The target is the FAD assembly factor SdhE from Candidatus Pelagibacteraceae.

Target sequence: MNNTDFIKKLIFRSSHRGTKEMDLVLGGYFKKNYNTLSDKELVEFEKLLDFSDKILTDYFVMNKTNANVNGFEIVKKIKNYLEGQ

Starting nanobody, numbered sequentially rather than by an antibody scheme: QVQLVESGGGSVQAGGSLRLSCAASGNTSSIKAMGWFRQAPGKEREGVAALRRSDGSTYYADSVKGRFTVSLDNAKNTVYLQMNSLKPEDTALYYCAARLISLRSDMLLLGLYAYWGQGTQVTVSA

Co-folded model of the target and the binder:
Amino acid sequence: MNNTDFIKKLIFRSSHRGTKEMDLVLGGYFKKNYNTLSDKELVEFEKLLDFSDKILTDYFVMNKTNANVNGFEIVKKIKNYLEGQ
Amino acid sequence: QVQLVESGGGSVQAGGSLRLSCAASGNTSSIKAMGWFRQAPGKEREGVAALRRSDGSTYYADSVKGRFTVSLDNAKNTVYLQMNSLKPEDTALYYCAARLISLRSDMLLLGLYAYWGQGTQVTVSA
């Protein structure tokens, strides 16, 4: 899969979650910022999408701690986006 | 942790006015937006009005536009809901809620709100 196809796949996966909340958070972030991400960060984003909507909502929206999610470097960029930088 | 305490609910005649207050305490610097929601008996909770802290922008349900005004006193960490031209249909338990994310879209989406108050009752008589 070339980089363009990989990015299209990630846009689709991040924007077709099981909840509108995660579409807005993950889909919204990725659509706006994918062109600023390194190949390593793109792979991290893909892995992040494997978490359930409940885990990711608790982490990003409810600000609950989760060591497994927190271990991804891209999480800091997503948090910054959500805080309005 | 954030605590939200509503006040100002009560009973009024149709056409009357009420002003609700919601004081936030705790880690209030984390709050990016505040909103008002309501639940009438037998109905689902619905968004009424919200205010985004960073730019002061406001958002209203169609059913209250022109009648309700949301505002924020940043120094007191208190959000207000001015309710004018009240109707019996406005009768509900009104909740204050706080959001920790600054996204502009879907300001009345319940699932994006992390903290909730206990609610204050508003009753509008015909």

All structures and changes in binding described here were predicted by computation, not observed in an experiment.

The first design put lysine in place of Tyr113, a residue in the nanobody's CDR3 loop that only grazed the target's Met62. Predicted affinity fell sharply, and the complex could no longer be modelled reliably. So slight a contact hardly explains the loss, and the aromatic ring may instead have supported the loop's own shape. The starting nanobody remained the parent, the best design so far and the base for the next substitution.

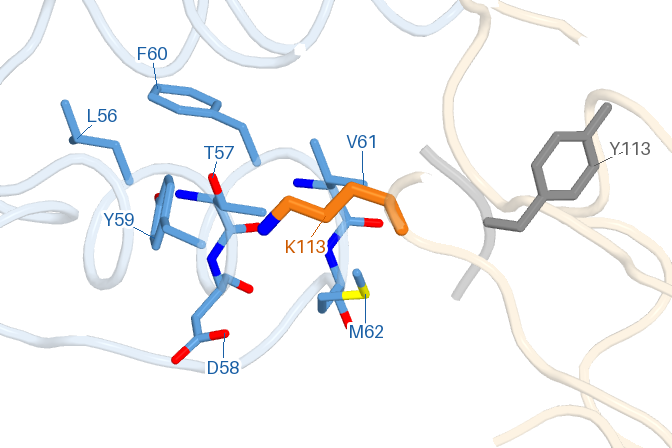
Lysine (new, orange) in place of Tyr113 (old, gray), overlaid on the parent's pose near target residues Phe60, Val61 and Met62 (blue). Here and below, any dashes link polar atoms that lie close in one sampled model; the text counts only contacts that most of the models share.

Next came isoleucine in place of CDR3's Leu109, which lay against the target's Lys20 and Glu21. Predicted binding was reduced. Isoleucine reached the same residues, but the binder lost its Asp106 salt bridge to Lys20, its Leu103 contact with Leu24 and its Lys32 contact with Glu83. Branching closer to the backbone may have nudged the loop out of position, even with size and hydrophobicity conserved.

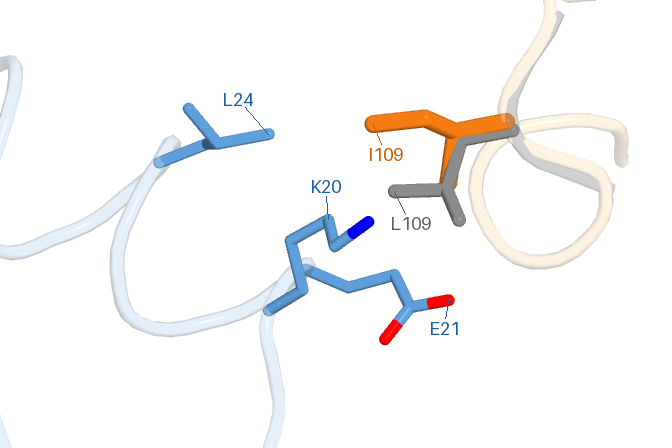
Isoleucine in place of Leu109, with the target's Lys20, Glu21 and Leu24.

Glycine was then tried in place of Ser102, a CDR3 residue whose backbone formed a hydrogen bond with that of the target's Leu82. Predicted affinity rose. The bond, which needs no side chain, survived, and the contact between Lys32 in CDR1 and the target's Glu83 became a salt bridge. Glycine's small size and backbone freedom probably let the loop settle more comfortably. This design became the parent.

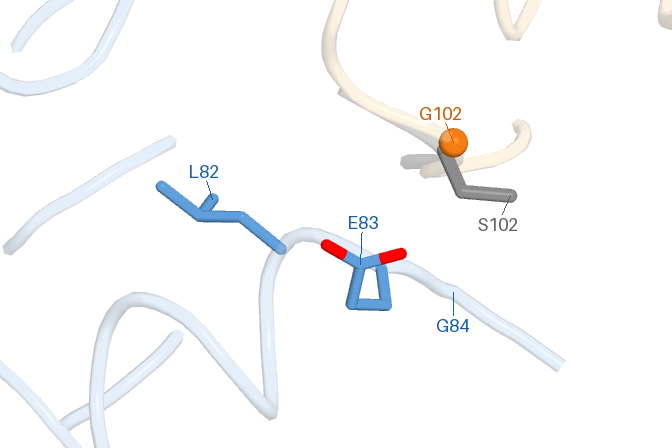
Glycine in place of Ser102, with the target's Leu82, Glu83 and Gly84.

The following design combined lysine in place of Gly102, glutamate in place of Asp106 and asparagine in place of Leu109. On the target, the old residues had respectively bonded to the Leu82 backbone, paired with Lys20, and rested against Lys20 and Glu21. It was a much poorer predicted binder. Lys102 kept the backbone bond and reached Gly84, Glu106 kept the salt bridge and touched Leu24, and Asn109 hydrogen-bonded to Glu21. However, the binder's Lys32 lost its salt bridge. Added bulk at 102 or lost hydrophobic surface at 109 could have outweighed the new contacts.

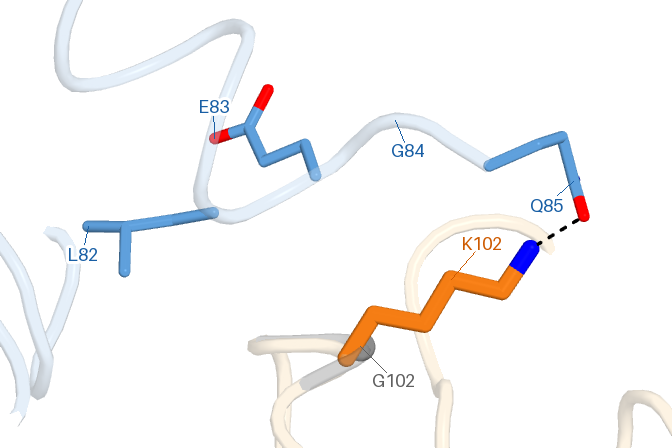
Lysine in place of Gly102, with target residues Leu82 to Gln85.

Another design carried serine in place of Asp106, valine in place of Leu109 and phenylalanine in place of Ala114. These CDR3 positions had supplied the salt bridge to the target's Lys20, packing against Lys20 and Glu21, and contact with Met62. Predicted binding was far weaker, and no dependable pose emerged. Removing a charge, shortening a leucine and crowding a small site were all plausible causes, but could not be separated.

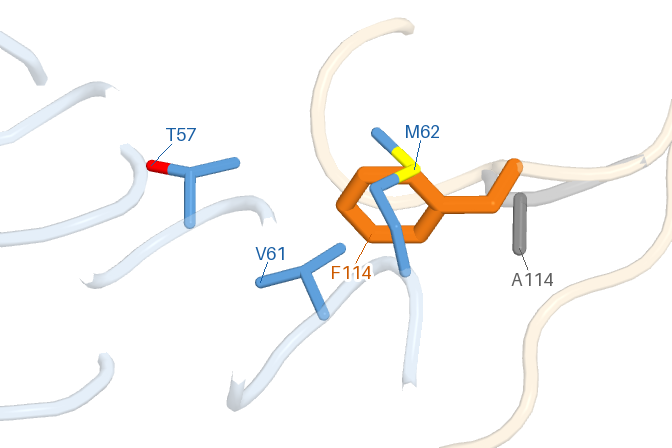
Phenylalanine in place of Ala114, overlaid on the parent's pose beside the target's Thr57, Val61 and Met62.

Tryptophan in place of Asp106 was tested with methionine in place of Gly111 and histidine in place of Leu112. Asp106 had paired with the target's Lys20, Gly111 had skimmed Glu21, Val61 and Met62, and Leu112 had nestled against Glu21 and Val61. Predicted affinity dropped steeply, leaving the binder's placement uncertain. Tryptophan cannot form a salt bridge and histidine is more polar than leucine, so the design may have sacrificed both charge pairing and hydrophobic packing.

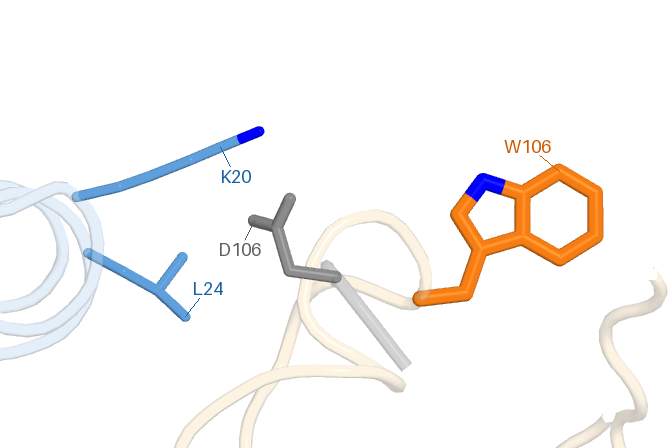
Tryptophan in place of Asp106, overlaid on the parent's pose beside the target's Lys20 and Leu24.

Three neighbors in CDR3 then changed together: arginine in place of Ile101, serine in place of Gly102 and proline in place of Leu103. Ile101 had touched the target's Leu82, Gly102 had bonded to its backbone, and Leu103 had sat against Leu24, Tyr81 and Leu82. The design was greatly inferior by the computed score and had no trustworthy pose. A charge and a rigid proline probably suited this hydrophobic patch poorly.

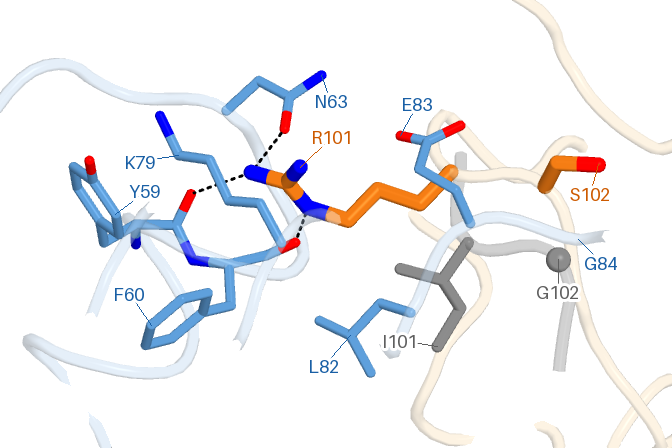
Arginine in place of Ile101 and serine in place of Gly102, with target residues including Phe60, Asn63 and Leu82.

The next design had threonine in place of Ser54 in CDR2, tyrosine in place of Gly111 and asparagine in place of Leu112. Ser54 had just brushed the target's Gln85, Gly111 had lightly touched Glu21, Val61 and Met62, and Leu112 had leaned on Glu21 and Val61. Predicted binding was greatly reduced, and the model could not place the binder with confidence. A polar asparagine beside Val61 or a large ring at 111 may have been responsible.

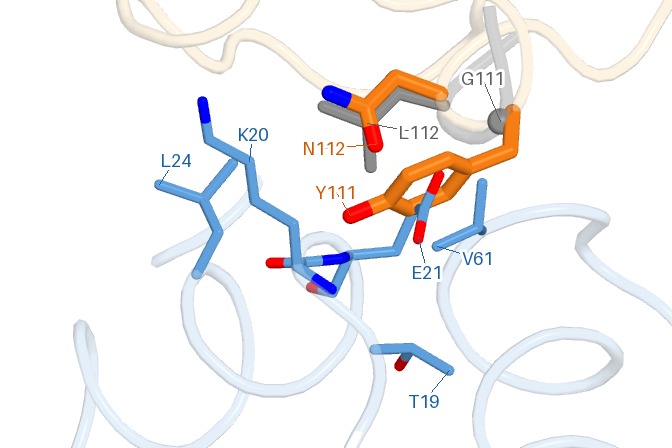
Asparagine in place of Leu112 and tyrosine in place of Gly111, overlaid on the parent's pose near the target's Lys20, Glu21 and Val61.

Glutamate in place of Gly111 was tried alone, where glycine had made only glancing contact with the target's Glu21, Val61 and Met62. Predicted affinity fell. The new side chain lay against Glu21, bringing negative charges together, and the binder's Leu109 lost its own contact with that residue. Repulsion likely outweighed a new contact between the binder's Ile101 and Val61.

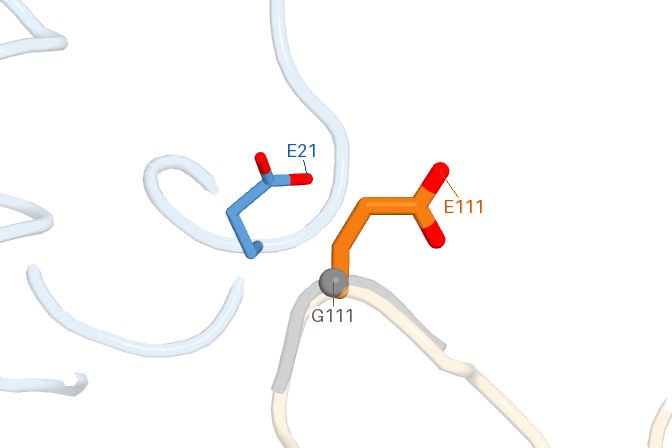
Glutamate in place of Gly111, with the target's Glu21.

Tyrosine in place of Leu112 altered the side chain resting against the target's Glu21 and Val61. This was a far poorer predicted binder, with no reliable bound arrangement. The site seemed to need leucine's particular size and nonpolar shape, which would also fit the earlier combinations containing histidine or asparagine there.

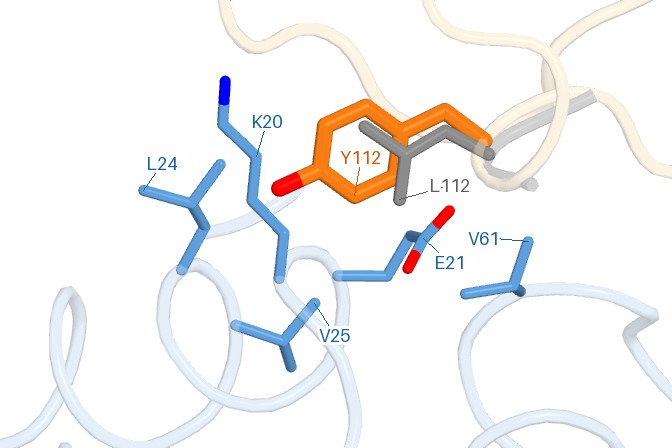
Tyrosine in place of Leu112, with target residues including Glu21, Leu24 and Val61.

The next substitution was tyrosine in place of Gly102, the backbone partner of the target's Leu82. Predicted binding was much weaker. The backbone bond persisted, the tyrosine reached Glu83 and Gly84, and the binder's Gly111 gained a backbone hydrogen bond to Glu21. These contacts did not explain the decline. Since glycine had also outperformed serine, a side chain here may have strained the loop.

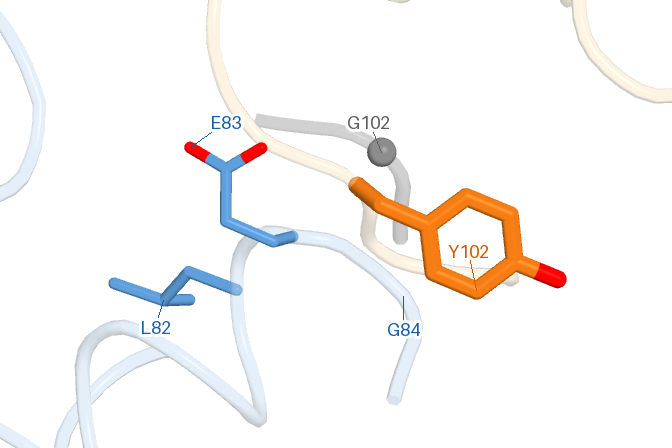
Tyrosine in place of Gly102, with the target's Leu82, Glu83 and Gly84.

A design spanning all three CDRs had leucine in place of Met34, arginine in place of Ser54 and glutamate in place of Asp106. Met34 had made no lasting contact with the target, Ser54 had grazed Gln85, and Asp106 had paired with Lys20. Predicted binding was improved. Arg54 lay along Gln85 and hydrogen-bonded to the Gly84 backbone, Glu106 kept the salt bridge while reaching Leu24, and Leu34 still made no lasting contact. The longer side chains at 54 and 106 plausibly helped, although no substitution could be credited alone. All three were carried into the new parent.

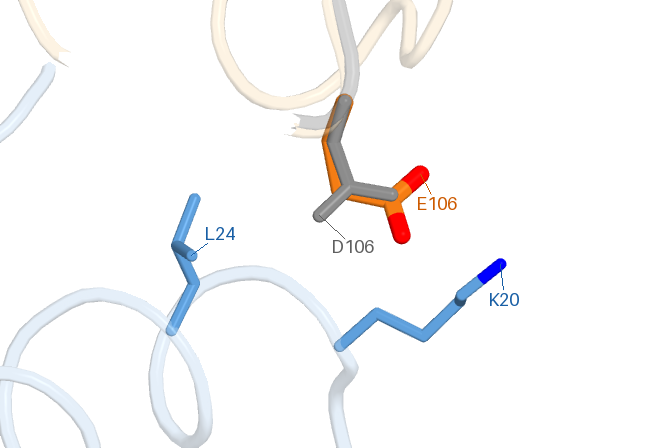
Glutamate in place of Asp106, with the target's Lys20 and Leu24.

Leucine in place of CDR2's Arg52 came with lysine in place of Gly102 and tyrosine in place of Gly111. Arg52 and Gly102 had hydrogen-bonded to the target's backbone at Gln85 and Leu82, while Gly111 had skimmed Glu21, Val61 and Met62. Predicted affinity fell a long way. Lys102 kept the backbone bond and touched Glu83, and Tyr111 met Glu21, but Leu52 made no stable contact and the binder's Arg54 let go of Gly84 and Gln85. Losing CDR2's hold on the end of the target chain probably contributed.

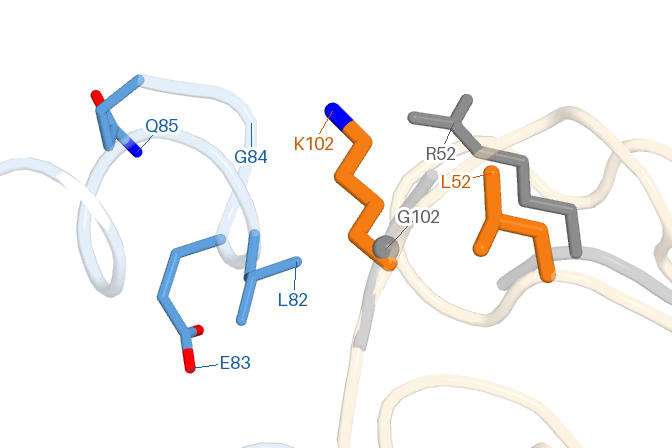
Lysine in place of Gly102 and leucine in place of Arg52, with target residues Leu82 to Gln85.

Serine in place of both Arg54 and Gly102 was combined with proline in place of Leu110. Arg54 had engaged the target's Gly84 and Gln85, Gly102 had bonded to Leu82, and Leu110 had lacked a consistent contact. By the computed score, the design was far inferior. Ser102 added hydrogen bonding to the Leu82 backbone, but neither Ser54 nor Pro110 held the target, and the binder's Lys32 lost its salt bridge. Undoing earlier substitutions likely cost something, and proline may also have distorted CDR3.

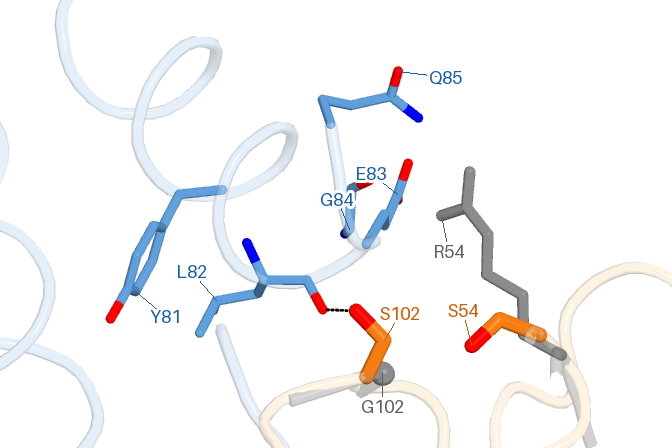
Serine in place of Gly102 and Arg54, with target residues Tyr81 to Gln85.

Then came asparagine in place of Lys32, tyrosine in place of Leu109 and tryptophan in place of Ala114. Lys32 had paired with the target's Glu83, Leu109 had lain against Lys20 and Glu21, and Ala114 had touched Met62. Predicted binding was severely reduced, with no credible pose. The design removed a complementary charge and introduced large rings where there may have been little room, and either could have mattered.

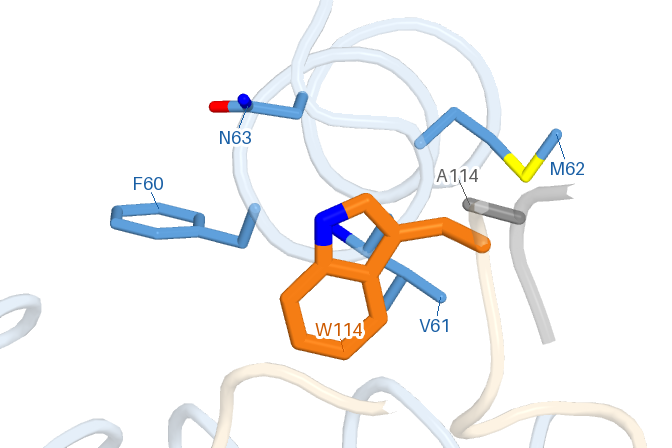
Tryptophan in place of Ala114, with target residues Phe60 to Asn63.

Proline in place of both Leu100 and Leu103 accompanied serine in place of Gly102. Leu100 had contacted the target's Asn63, Leu103 had covered Leu24, Tyr81 and Leu82, and Gly102 had bonded to Leu82. Predicted affinity fell heavily. Pro103 and Ser102 kept their positions' contacts and also reached Gln85, but Pro100 only brushed Val61 and Asn63, and the binder's Lys32 touched Glu83 without a salt bridge. The prolines may have constrained the loop unfavorably.

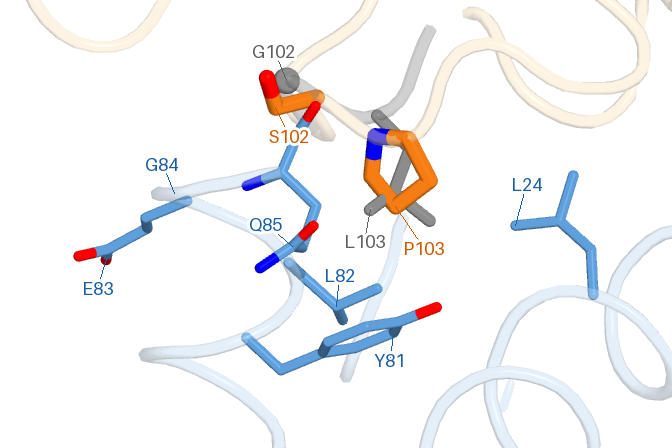
Proline in place of Leu103 and serine in place of Gly102, with target residues including Leu24, Tyr81, Leu82 and Gln85.

Arginine in place of Lys32 changed the CDR1 side chain that paired with the target's Glu83. Predicted binding was essentially unchanged. Arginine formed the same salt bridge, suggesting that either positive side chain could serve. The parent kept its lysine.

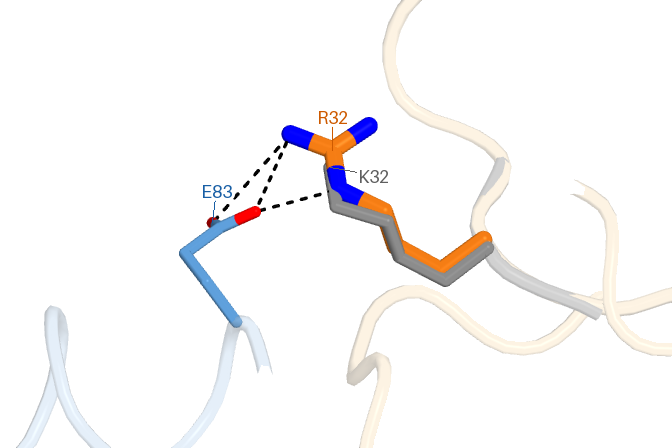
Arginine in place of Lys32, with the target's Glu83.

Another design had isoleucine in place of Arg54, phenylalanine in place of Leu100 and serine in place of Gly102. On the target, these positions had engaged Gly84 and Gln85, Asn63, and the Leu82 backbone, respectively. Predicted binding was weaker. Phe100 still met Asn63, Ser102 kept the backbone bond and touched Glu83, and the binder's Ile101 and Ser105 gained contacts with Val61 and Leu24. Yet Ile54 only grazed Gln85, and the salt bridge from the binder's Lys32 became a simple contact. The extra packing apparently did not repay the lost polar interactions.

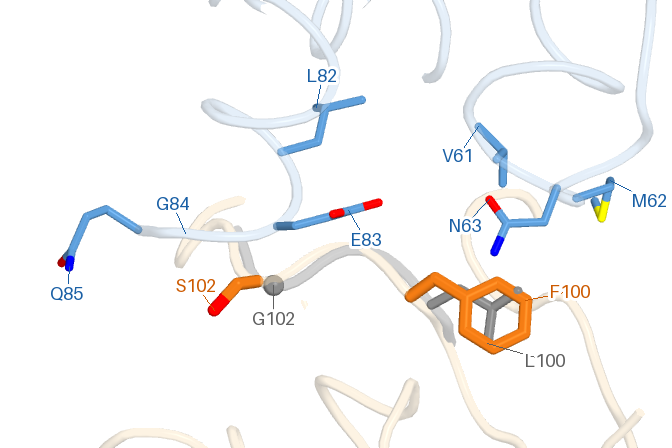
Phenylalanine in place of Leu100 and serine in place of Gly102, with target residues including Asn63, Leu82 and Glu83.

Proline was tried in place of Leu109, which rested against the target's Lys20 and Glu21. The result was a much poorer predicted binder. Pro109 made no lasting contact, although the binder's Ile101 reached Val61. As the isoleucine design had suggested, leucine's reach and shape seemed important for seating the loop against this helix.

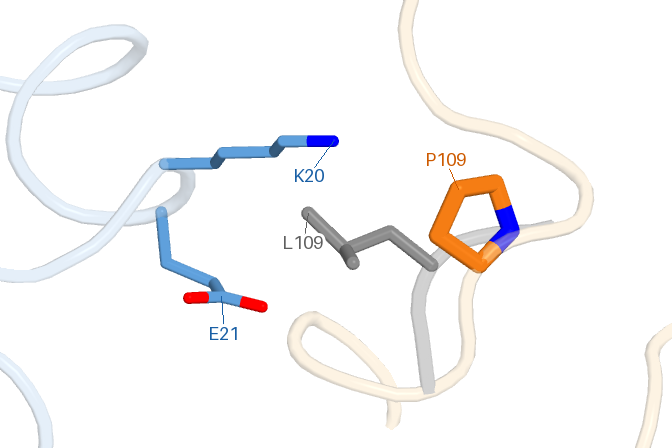
Proline in place of Leu109, with the target's Lys20 and Glu21.

The best design overall therefore had leucine in place of Met34, arginine in place of Ser54, glycine in place of Ser102 and glutamate in place of Asp106. Its predicted binding was far stronger than the starting nanobody's, and its interface was modelled with confidence.

Final sequence: QVQLVESGGGSVQAGGSLRLSCAASGNTSSIKALGWFRQAPGKEREGVAALRRRDGSTYYADSVKGRFTVSLDNAKNTVYLQMNSLKPEDTALYYCAARLIGLRSEMLLLGLYAYWGQGTQVTVSA

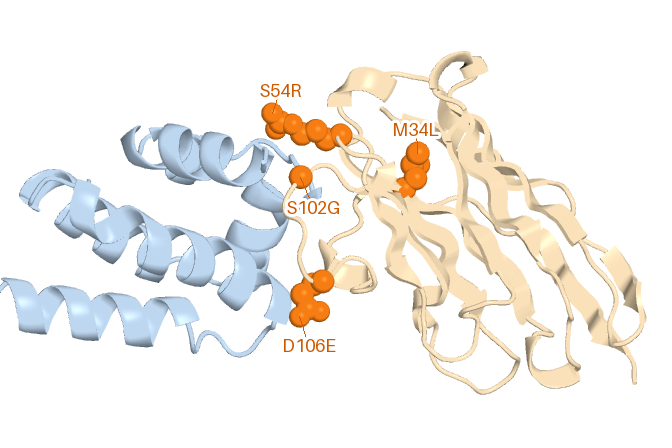
The final complex, with the target pale blue, the binder pale orange and the side chains that differ from the start as orange spheres.

The predictions favored a binder whose CDR3 laid nonpolar side chains across the target's helices: Ile101 against Leu82, Leu103 against Leu24, Tyr81 and Leu82, Leu109 against Lys20 and Glu21, and Leu112 against Glu21 and Val61. The binder's Leu100 and Ala114 extended this surface to Asn63 and Met62. Single substitutions supported keeping leucine at 109 and 112, tyrosine at 113, and glycine at 102, where the backbone bonded to the target's Leu82.

Around that core, the favored designs had an acidic side chain at binder position 106 for the target's Lys20 and a basic one at 32 for Glu83. In the best design, the binder's Arg52, Arg54 and Arg104 also hydrogen-bonded to the target's backbone at Gly84 and Gln85. The predictions disfavored bulk at binder position 102, a negative charge at 111 beside the target's Glu21, and proline at 109. Other CDR3 prolines and large rings at 114 also fared badly, though only in combinations. Added contacts were not enough to raise predicted affinity, and often came at the expense of interactions already in place.